# A nanobody against a MaoC-like protein

The target is a MaoC-like domain-containing protein from Actinomycetes: MPRIFHDLDEIEAALDQEMGPTDWLTVDQPRIDAFADATGDHQWIHVDTARAAAGPYGGTIAHGYLTLSLIPGFGERLFTLAAGSGRVNYGVNRARFPAPVPSGSRVRAVARFVDLRRTPAGAALTVRYTLGIDKGAKPACVAETVTLILPARDTTFPETGRRPT

The starting binder is a 116-residue nanobody: QVQLQESGGGLVQPGGSLRLSCAASGDVSSIKVIGWYRQSPGKQRELVATIDSGGGTYHVYSVKGRFTISRENAKNAWYLQMNSLKPEDTGVYYCHAVLKFNLNSWGQGTQVTVSS

Predicted structure:
Amino acid sequence: MPRIFHDLDEIEAALDQEMGPTDWLTVDQPRIDAFADATGDHQWIHVDTARAAAGPYGGTIAHGYLTLSLIPGFGERLFTLAAGSGRVNYGVNRARFPAPVPSGSRVRAVARFVDLRRTPAGAALTVRYTLGIDKGAKPACVAETVTLILPARDTTFPETGRRPT
Amino acid sequence: QVQLQESGGGLVQPGGSLRLSCAASGDVSSIKVIGWYRQSPGKQRELVATIDSGGGTYHVYSVKGRFTISRENAKNAWYLQMNSLKPEDTGVYYCHAVLKFNLNSWGQGTQVTVSS
């Protein structure tokens, strides 16, 4: 079960502790094709099975960005942040794709809280995710994400959808 | 989307009890954690208690032993039982849902006034 963090002190106490791994997720050709369609990245190494079979990888591979895009789903299975009045996916500090992911491979994730910076606007939590490949020596993806944890303040969203500043 | 509606607030004497209810509707399968927050006049909203989907609870120190968060298994409803109420417990109590993918939902709040 994912670990739940109720306040910033619990998050800080868990810095540098590994969470996971998740169960395996298969990255099959239909998933790769759907990602290509969604993004417009139809490079032949991802979608042309006949050409890729003769190519440098012996078959199609997933987009590096597909592996990065799996992180929110894996994060849901690794931990839950209940700290603060809200959380915002702020960004990615860095991402690396050390190994290609052949079509049909399985991937899974571990996560580690690597930094918690308290700010006037709440806190910024940096999480390092590592996606491993079944039987692979190198990870599919290593990325550091930043989540903003909003302070426990009275916040009213306008009914018209206008965001508070 | 998840909609939350609180009820059960009111005026009570010190030492009394109240039971707050939070009903959820909409995409309730996306709820990971339900919490109660309170806001006293002139102060920031503060966490009171949480309950997760597995039934694990958390209560802040100032209410531990007096307040109990719970859920009704067959319904999308959660409760905050407040016993031994003190004037400092006065405030607006909000139901809060932590949803999948860092999303949140808040109720409108219900007033609790502890006064003699």

The site spans the target's Ile4, His6 and Glu10, a helix bearing Pro72 and Glu76, the strands and loop from Thr80 to Asn89, and the tail around Arg153. Numbering is sequential along each chain, without an antibody scheme. Every structure and binding outcome here is computed, not measured. Each step makes substitutions in the current lead, the best binder so far, and is judged against it.

## CDR2 beside His6

Step 1. Does Y58F do anything to predicted binding?

Result: Yes, it weakens it. The binder's Tyr58, in CDR2, rests against the target's His6, and phenylalanine does the same. The missing hydroxyl may suit this polar neighborhood, but the contacts do not explain the loss. Tyr58 stays.

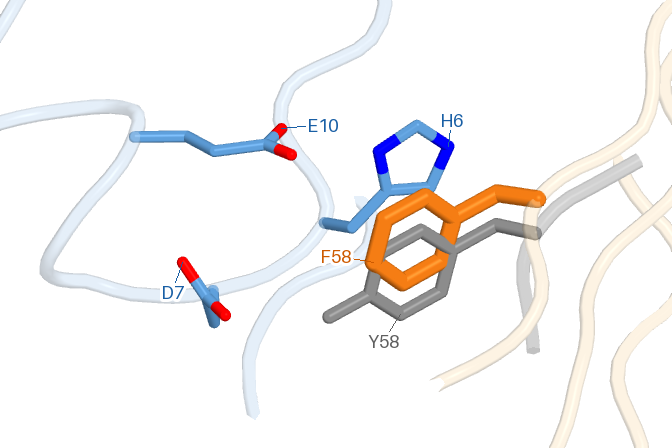
Y58F near the target's His6, Asp7 and Glu10, with the old side chain gray, the new one orange and target residues blue. In every panel, a dashed line is a polar contact in that particular model; the discussion ignores those that don't recur across predictions.

Step 2. Would the Y58T variant be predicted to bind more weakly than the current lead, or more strongly?

Result: More weakly. Threonine still touches His6, but the binder's Thr50 loses its hydrogen bond to that histidine, and its Lys32 stops packing on the target's Glu76. A short side chain may support the surrounding contacts less well. The starting design remains the lead.

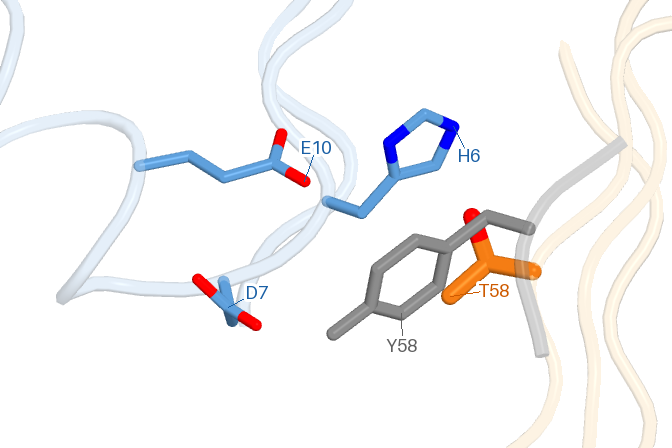
Y58T with the target's His6, Asp7 and Glu10.

## The loops facing His6, Glu76 and Arg87

Step 3. True or false: K100R strengthens predicted binding.

Result: False; it is essentially unchanged. The binder's Lys100, in CDR3, only grazes the target's Glu76, whereas arginine forms a salt bridge with it. Pairing charges also means giving up their contact with water, which may cancel the benefit. Lys100 is retained.

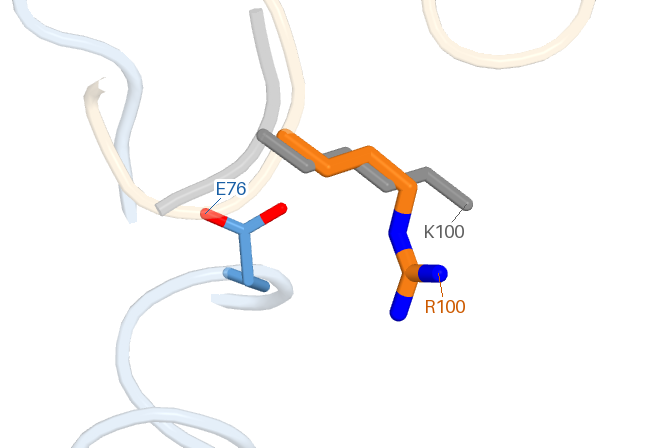
K100R with the target's Glu76.

Step 4. What's the likely effect of T50L/Y58R/N104D?

Result: A predicted gain in binding. In CDR2, Leu50 keeps threonine's packing on the target's His6 but gives up the hydrogen bond. Arg58 also lies against His6 and adds salt bridges to the target's Asp7 and Glu10. In CDR3, Asp104 turns asparagine's hydrogen bond with the target's Arg87 into a salt bridge.

Elsewhere, the binder loses Lys32's packing on Glu76, Val33's packing on Ile4 and Trp106's hydrogen bond to the Ser85 backbone. Better charge matching plausibly outweighs these losses, though no substitution can be credited alone. All three enter the current lead.

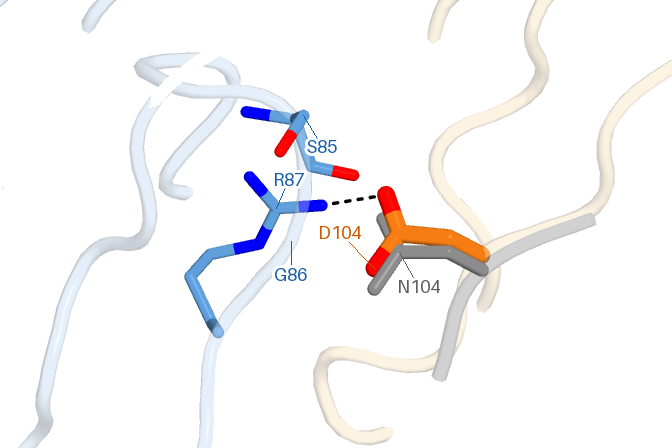
N104D with the target's Ser85, Gly86 and Arg87.

Step 5. Does L103G change modelled binding at all?

Result: Yes, it strengthens it. The binder's Leu103 hardly reaches the target's Arg87, and the same is true of glycine, so the contacts offer no explanation. Glycine allows backbone angles that other residues resist, and may let CDR3 settle more comfortably. Gly103 is carried forward.

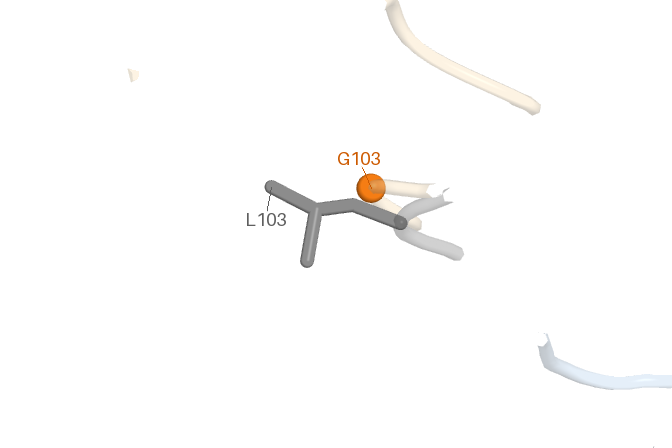
L103G, with no target residue near enough to be drawn.

Step 6. Should we expect S53N/G103P/D104N to bind more weakly than the current lead, or more strongly?

Result: Much more weakly, by prediction, and in a different pose. In CDR2, Ser53 brushes the target's Ile4, while Asn53 finds no lasting partner. In CDR3, the faint contact of position 103 shifts from the target's Arg87 to Ser85 and Gly86. Asn104 packs on Ser85 and hydrogen-bonds to Arg87 and the backbones of Ala82, Gly84 and Ser85, but the salt bridge is gone.

The lost charge or proline's stiffness could be responsible; the effects cannot be separated. None of these substitutions is kept.

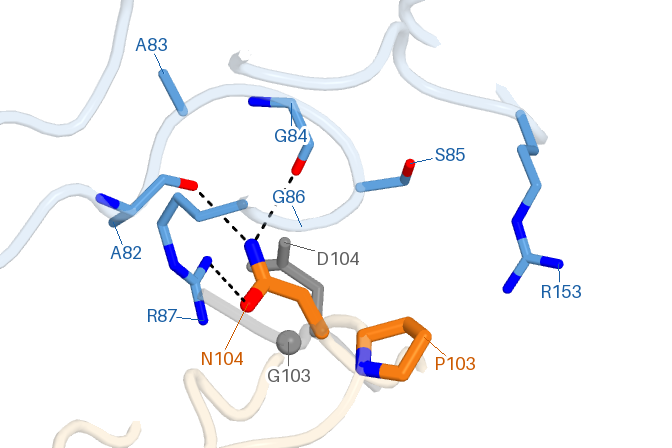
D104N and G103P near the target's Ala82 to Arg87 and Arg153, with the old binder laid onto the new pose.

Step 7. True or false: N102G improves computed binding.

Result: False; it becomes far weaker. The binder's Asn102, in CDR3, lies against the target's Arg87 and hydrogen-bonds to Asn89. Glycine has no side chain for either job, and the variant cannot be placed reliably on the target. This suggests that Asn102 helps anchor the loop, and it stays.

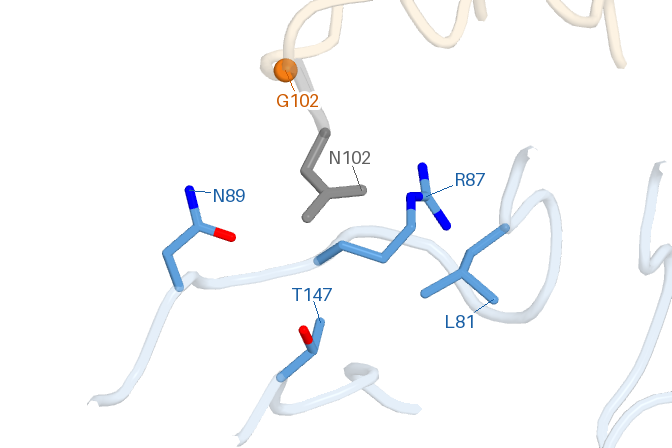
N102G near the target's Leu81, Arg87, Asn89 and Thr147, with the variant laid onto the earlier pose.

Step 8. What is K32Q likely to do?

Result: Cause a large loss in predicted binding. The binder's Lys32, in CDR1, forms a salt bridge with the target's Glu76 and packs on Thr80. Glutamine keeps the packing and hydrogen-bonds to both residues, while the binder's framework Tyr37 loses its packing on the target's Ala152. Neutral hydrogen bonds seem a poor replacement for the positive charge here. Lys32 is retained.

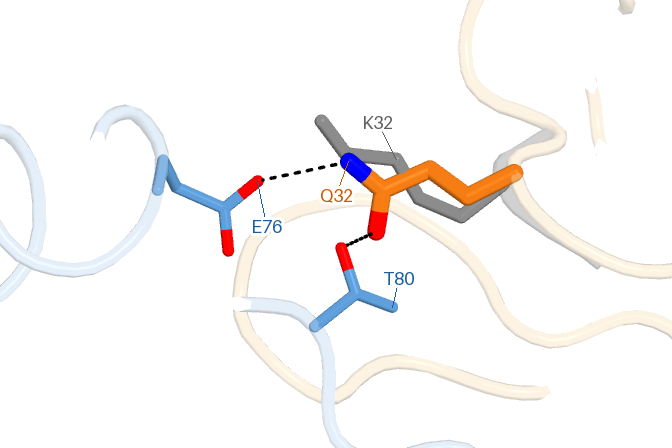
K32Q with the target's Glu76 and Thr80.

## CDR2 at the N-terminus, CDR3 at the strands and helix

Step 9. Does G54E make any difference to predicted binding?

Result: Not really, it's neutral. The binder's Gly54, in CDR2, has no consistent contact, whereas glutamate reaches the target's Met1 and Ile4. A charged side chain leaning on hydrophobic ones at the edge of the site probably earns little. The current lead keeps Gly54.

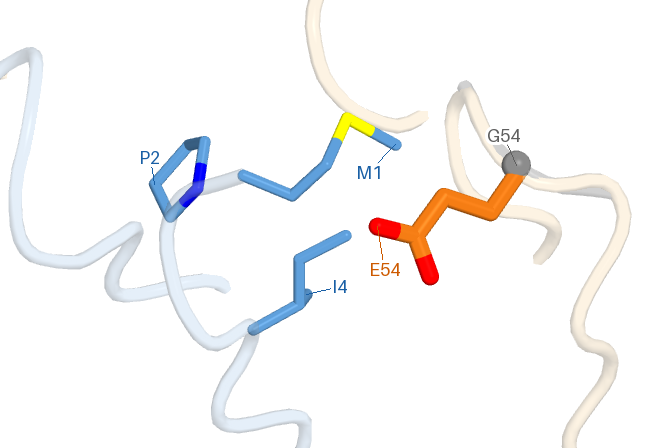
G54E with the target's Met1, Pro2 and Ile4.

Step 10. Would N102H be expected to bind more weakly than the current lead, or more strongly?

Result: Far more weakly, in the prediction. Like asparagine, histidine packs on the target's Arg87 and hydrogen-bonds to Asn89, and it also touches Thr147. Nothing in these contacts accounts for the drop. Taken with the glycine variant, it suggests a position suited to the size and geometry of a small amide. Asn102 stays.

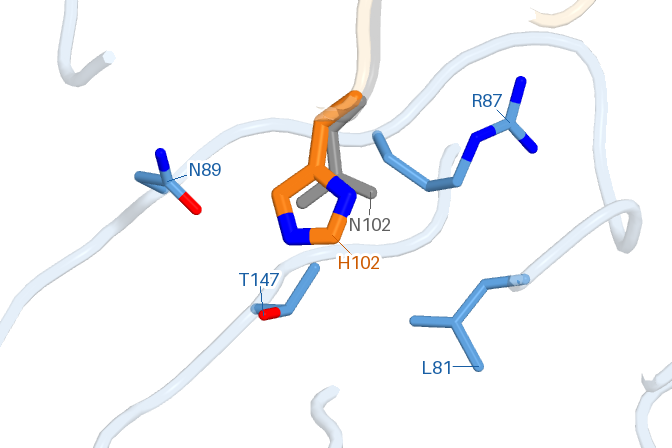
N102H with the target's Leu81, Arg87, Asn89 and Thr147.

Step 11. True or false: R58Q/V98L/F101E strengthens modelled binding.

Result: False; it gets much weaker, and no trustworthy pose emerges. In the current lead, Arg58 packs on and hydrogen-bonds to the target's His6 and pairs with Glu10. In CDR3, Val98 sits against the target's Ala82 and Arg87, while Phe101 covers Pro72 and Glu76 and bonds to Glu76 through its backbone.

Glutamine removes a charge, leucine adds bulk, and glutamate puts an acid where a ring faced the acidic Glu76. Any of these could contribute, and all are discarded.

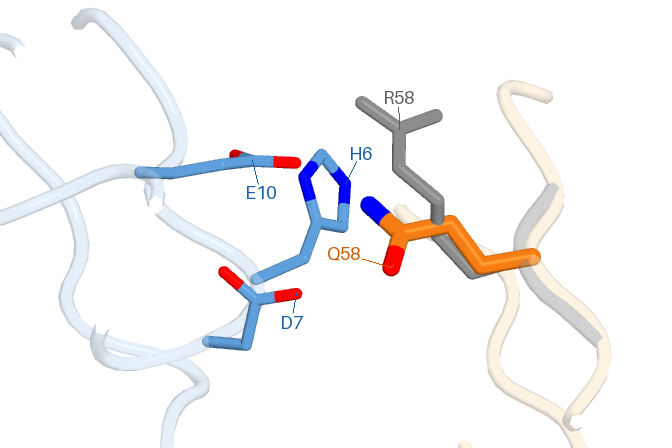
R58Q near the target's His6, Asp7 and Glu10, with the variant laid onto the earlier pose.

Step 12. What's the likely effect of L50P/R58H/F101W?

Result: A large predicted loss. Pro50 still touches the target's His6, but His58 gives up arginine's hold on His6 and its salt bridge, only skimming Asp7 and Glu10. Trp101 preserves phenylalanine's contacts and adds the target's Gly73.

The binder's Val33 regains Ile4, but its Tyr37, Asp52 and His96 lose hydrogen bonds to the target's Gly84, His6 and Ser85, respectively. The lost charge or a strand distorted by proline might be the cause, and tryptophan cannot be judged separately. The current lead is unchanged.

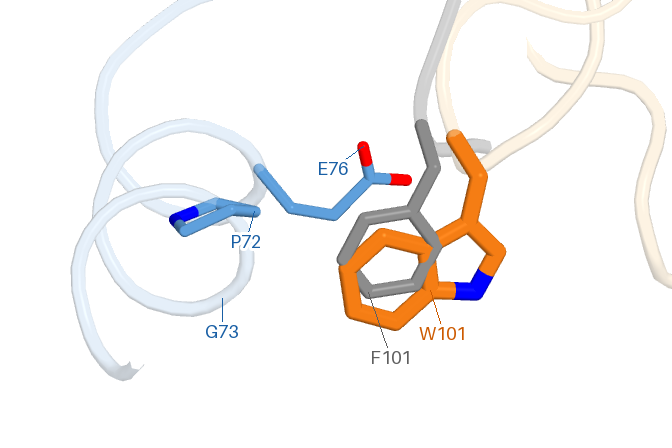
F101W with the target's Pro72, Gly73 and Glu76.

## Packing on Ile4, His6 and Pro72

Step 13. Does S53P affect computed binding?

Result: Yes, it strengthens it. Where the binder's Ser53 only brushes the target's Ile4, proline packs against it, and the neighboring Asp52 gains packing on the target's His6. The compact nonpolar ring suits an isoleucine partner and may also hold CDR2 in a favorable shape. Pro53 joins the current lead.

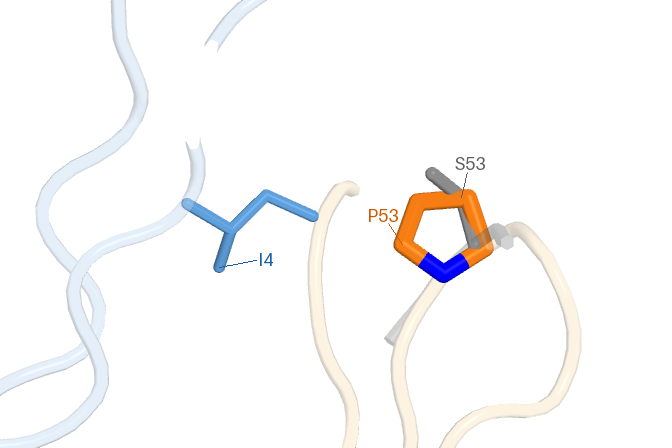
S53P with the target's Ile4.

Step 14. Would the P53L variant be predicted to bind more weakly than the current lead, or more strongly?

Result: Much more weakly. Although leucine is hydrophobic, it does not keep proline's contact with the target's Ile4, and the binder's Asp52 loses its packing on His6. Proline's advantage therefore seems to lie in its shape and backbone restraint more than in hydrophobicity alone. Pro53 is retained.

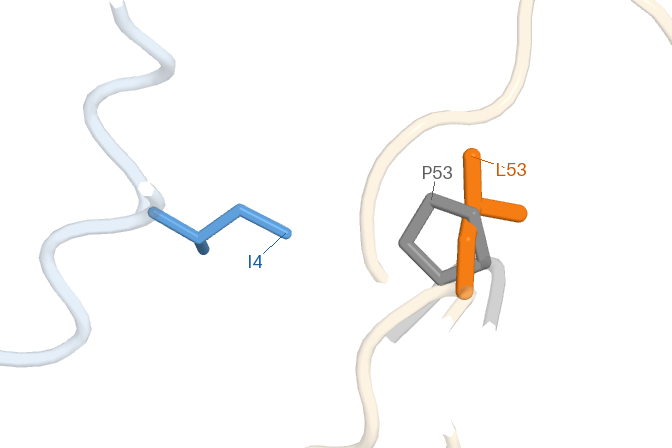
P53L with the target's Ile4.

Step 15. True or false: F101H improves predicted binding.

Result: False; it becomes far weaker. Histidine keeps the backbone hydrogen bond and the packing with the target's Glu76, but loses phenylalanine's contact with Pro72. Aromatic rings stack well on proline, and the smaller, more polar imidazole apparently cannot fill that role here. Phe101 stays.

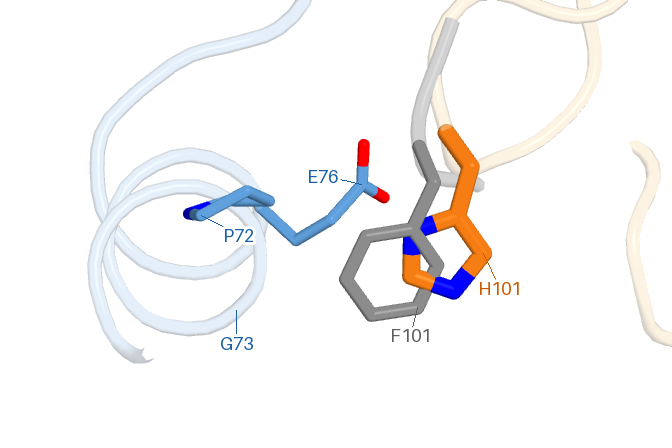
F101H with the target's Pro72, Gly73 and Glu76.

Step 16. What's the likely effect of L50F?

Result: A large loss in predicted binding. Phenylalanine packs on the target's His6 as leucine does, but the binder's Arg58 no longer lies against that histidine. The larger ring may crowd a space that the two binder residues share. Leu50 is kept.

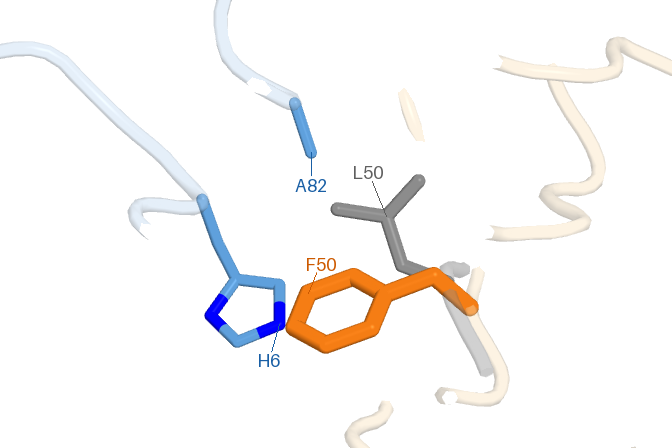
L50F with the target's His6 and Ala82.

## The whole interface

The best design is the lead from step 13. It carries T50L/S53P/Y58R/L103G/N104D and is predicted to bind far better than the start, with a confidently modelled interface.

Its sequence is: QVQLQESGGGLVQPGGSLRLSCAASGDVSSIKVIGWYRQSPGKQRELVALIDPGGGTRHVYSVKGRFTISRENAKNAWYLQMNSLKPEDTGVYYCHAVLKFNGDSWGQGTQVTVSS

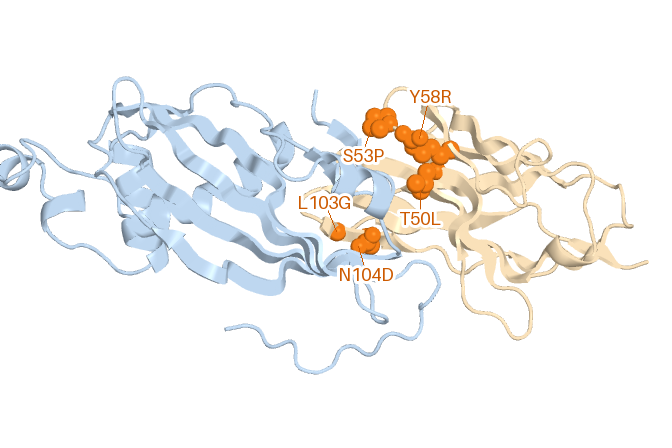
The final complex, with the target pale blue, the binder pale orange and side chains that differ from the start as orange spheres.

The predictions favor a binder that answers the target's charges, with Lys32 opposite Glu76, Arg58 opposite Glu10 and Asp104 opposite Arg87. The evidence is clearest for Lys32, since the other two arrived together. An extra salt bridge from position 100 or extra packing from position 54 brings no evident benefit.

They also favor closely fitted shapes: a compact proline at binder position 53 against Ile4, a medium aliphatic side chain at 50 against His6, a nonpolar aromatic ring at 101 over Pro72, and a small amide at 102 between Arg87 and Asn89. Glycine is preferred at 103, perhaps for its backbone freedom. The binder's framework Tyr37, Gln44, Arg45 and Trp106 complete the modelled interface along the target's Gly84, Ser85, Ala152 and Arg153, though they are not varied here.

What the predictions advise against is neutralizing Lys32, enlarging Leu50, exchanging Pro53 for a flexible hydrophobic residue, putting a polar ring at 101, or either removing or enlarging the side chain of Asn102.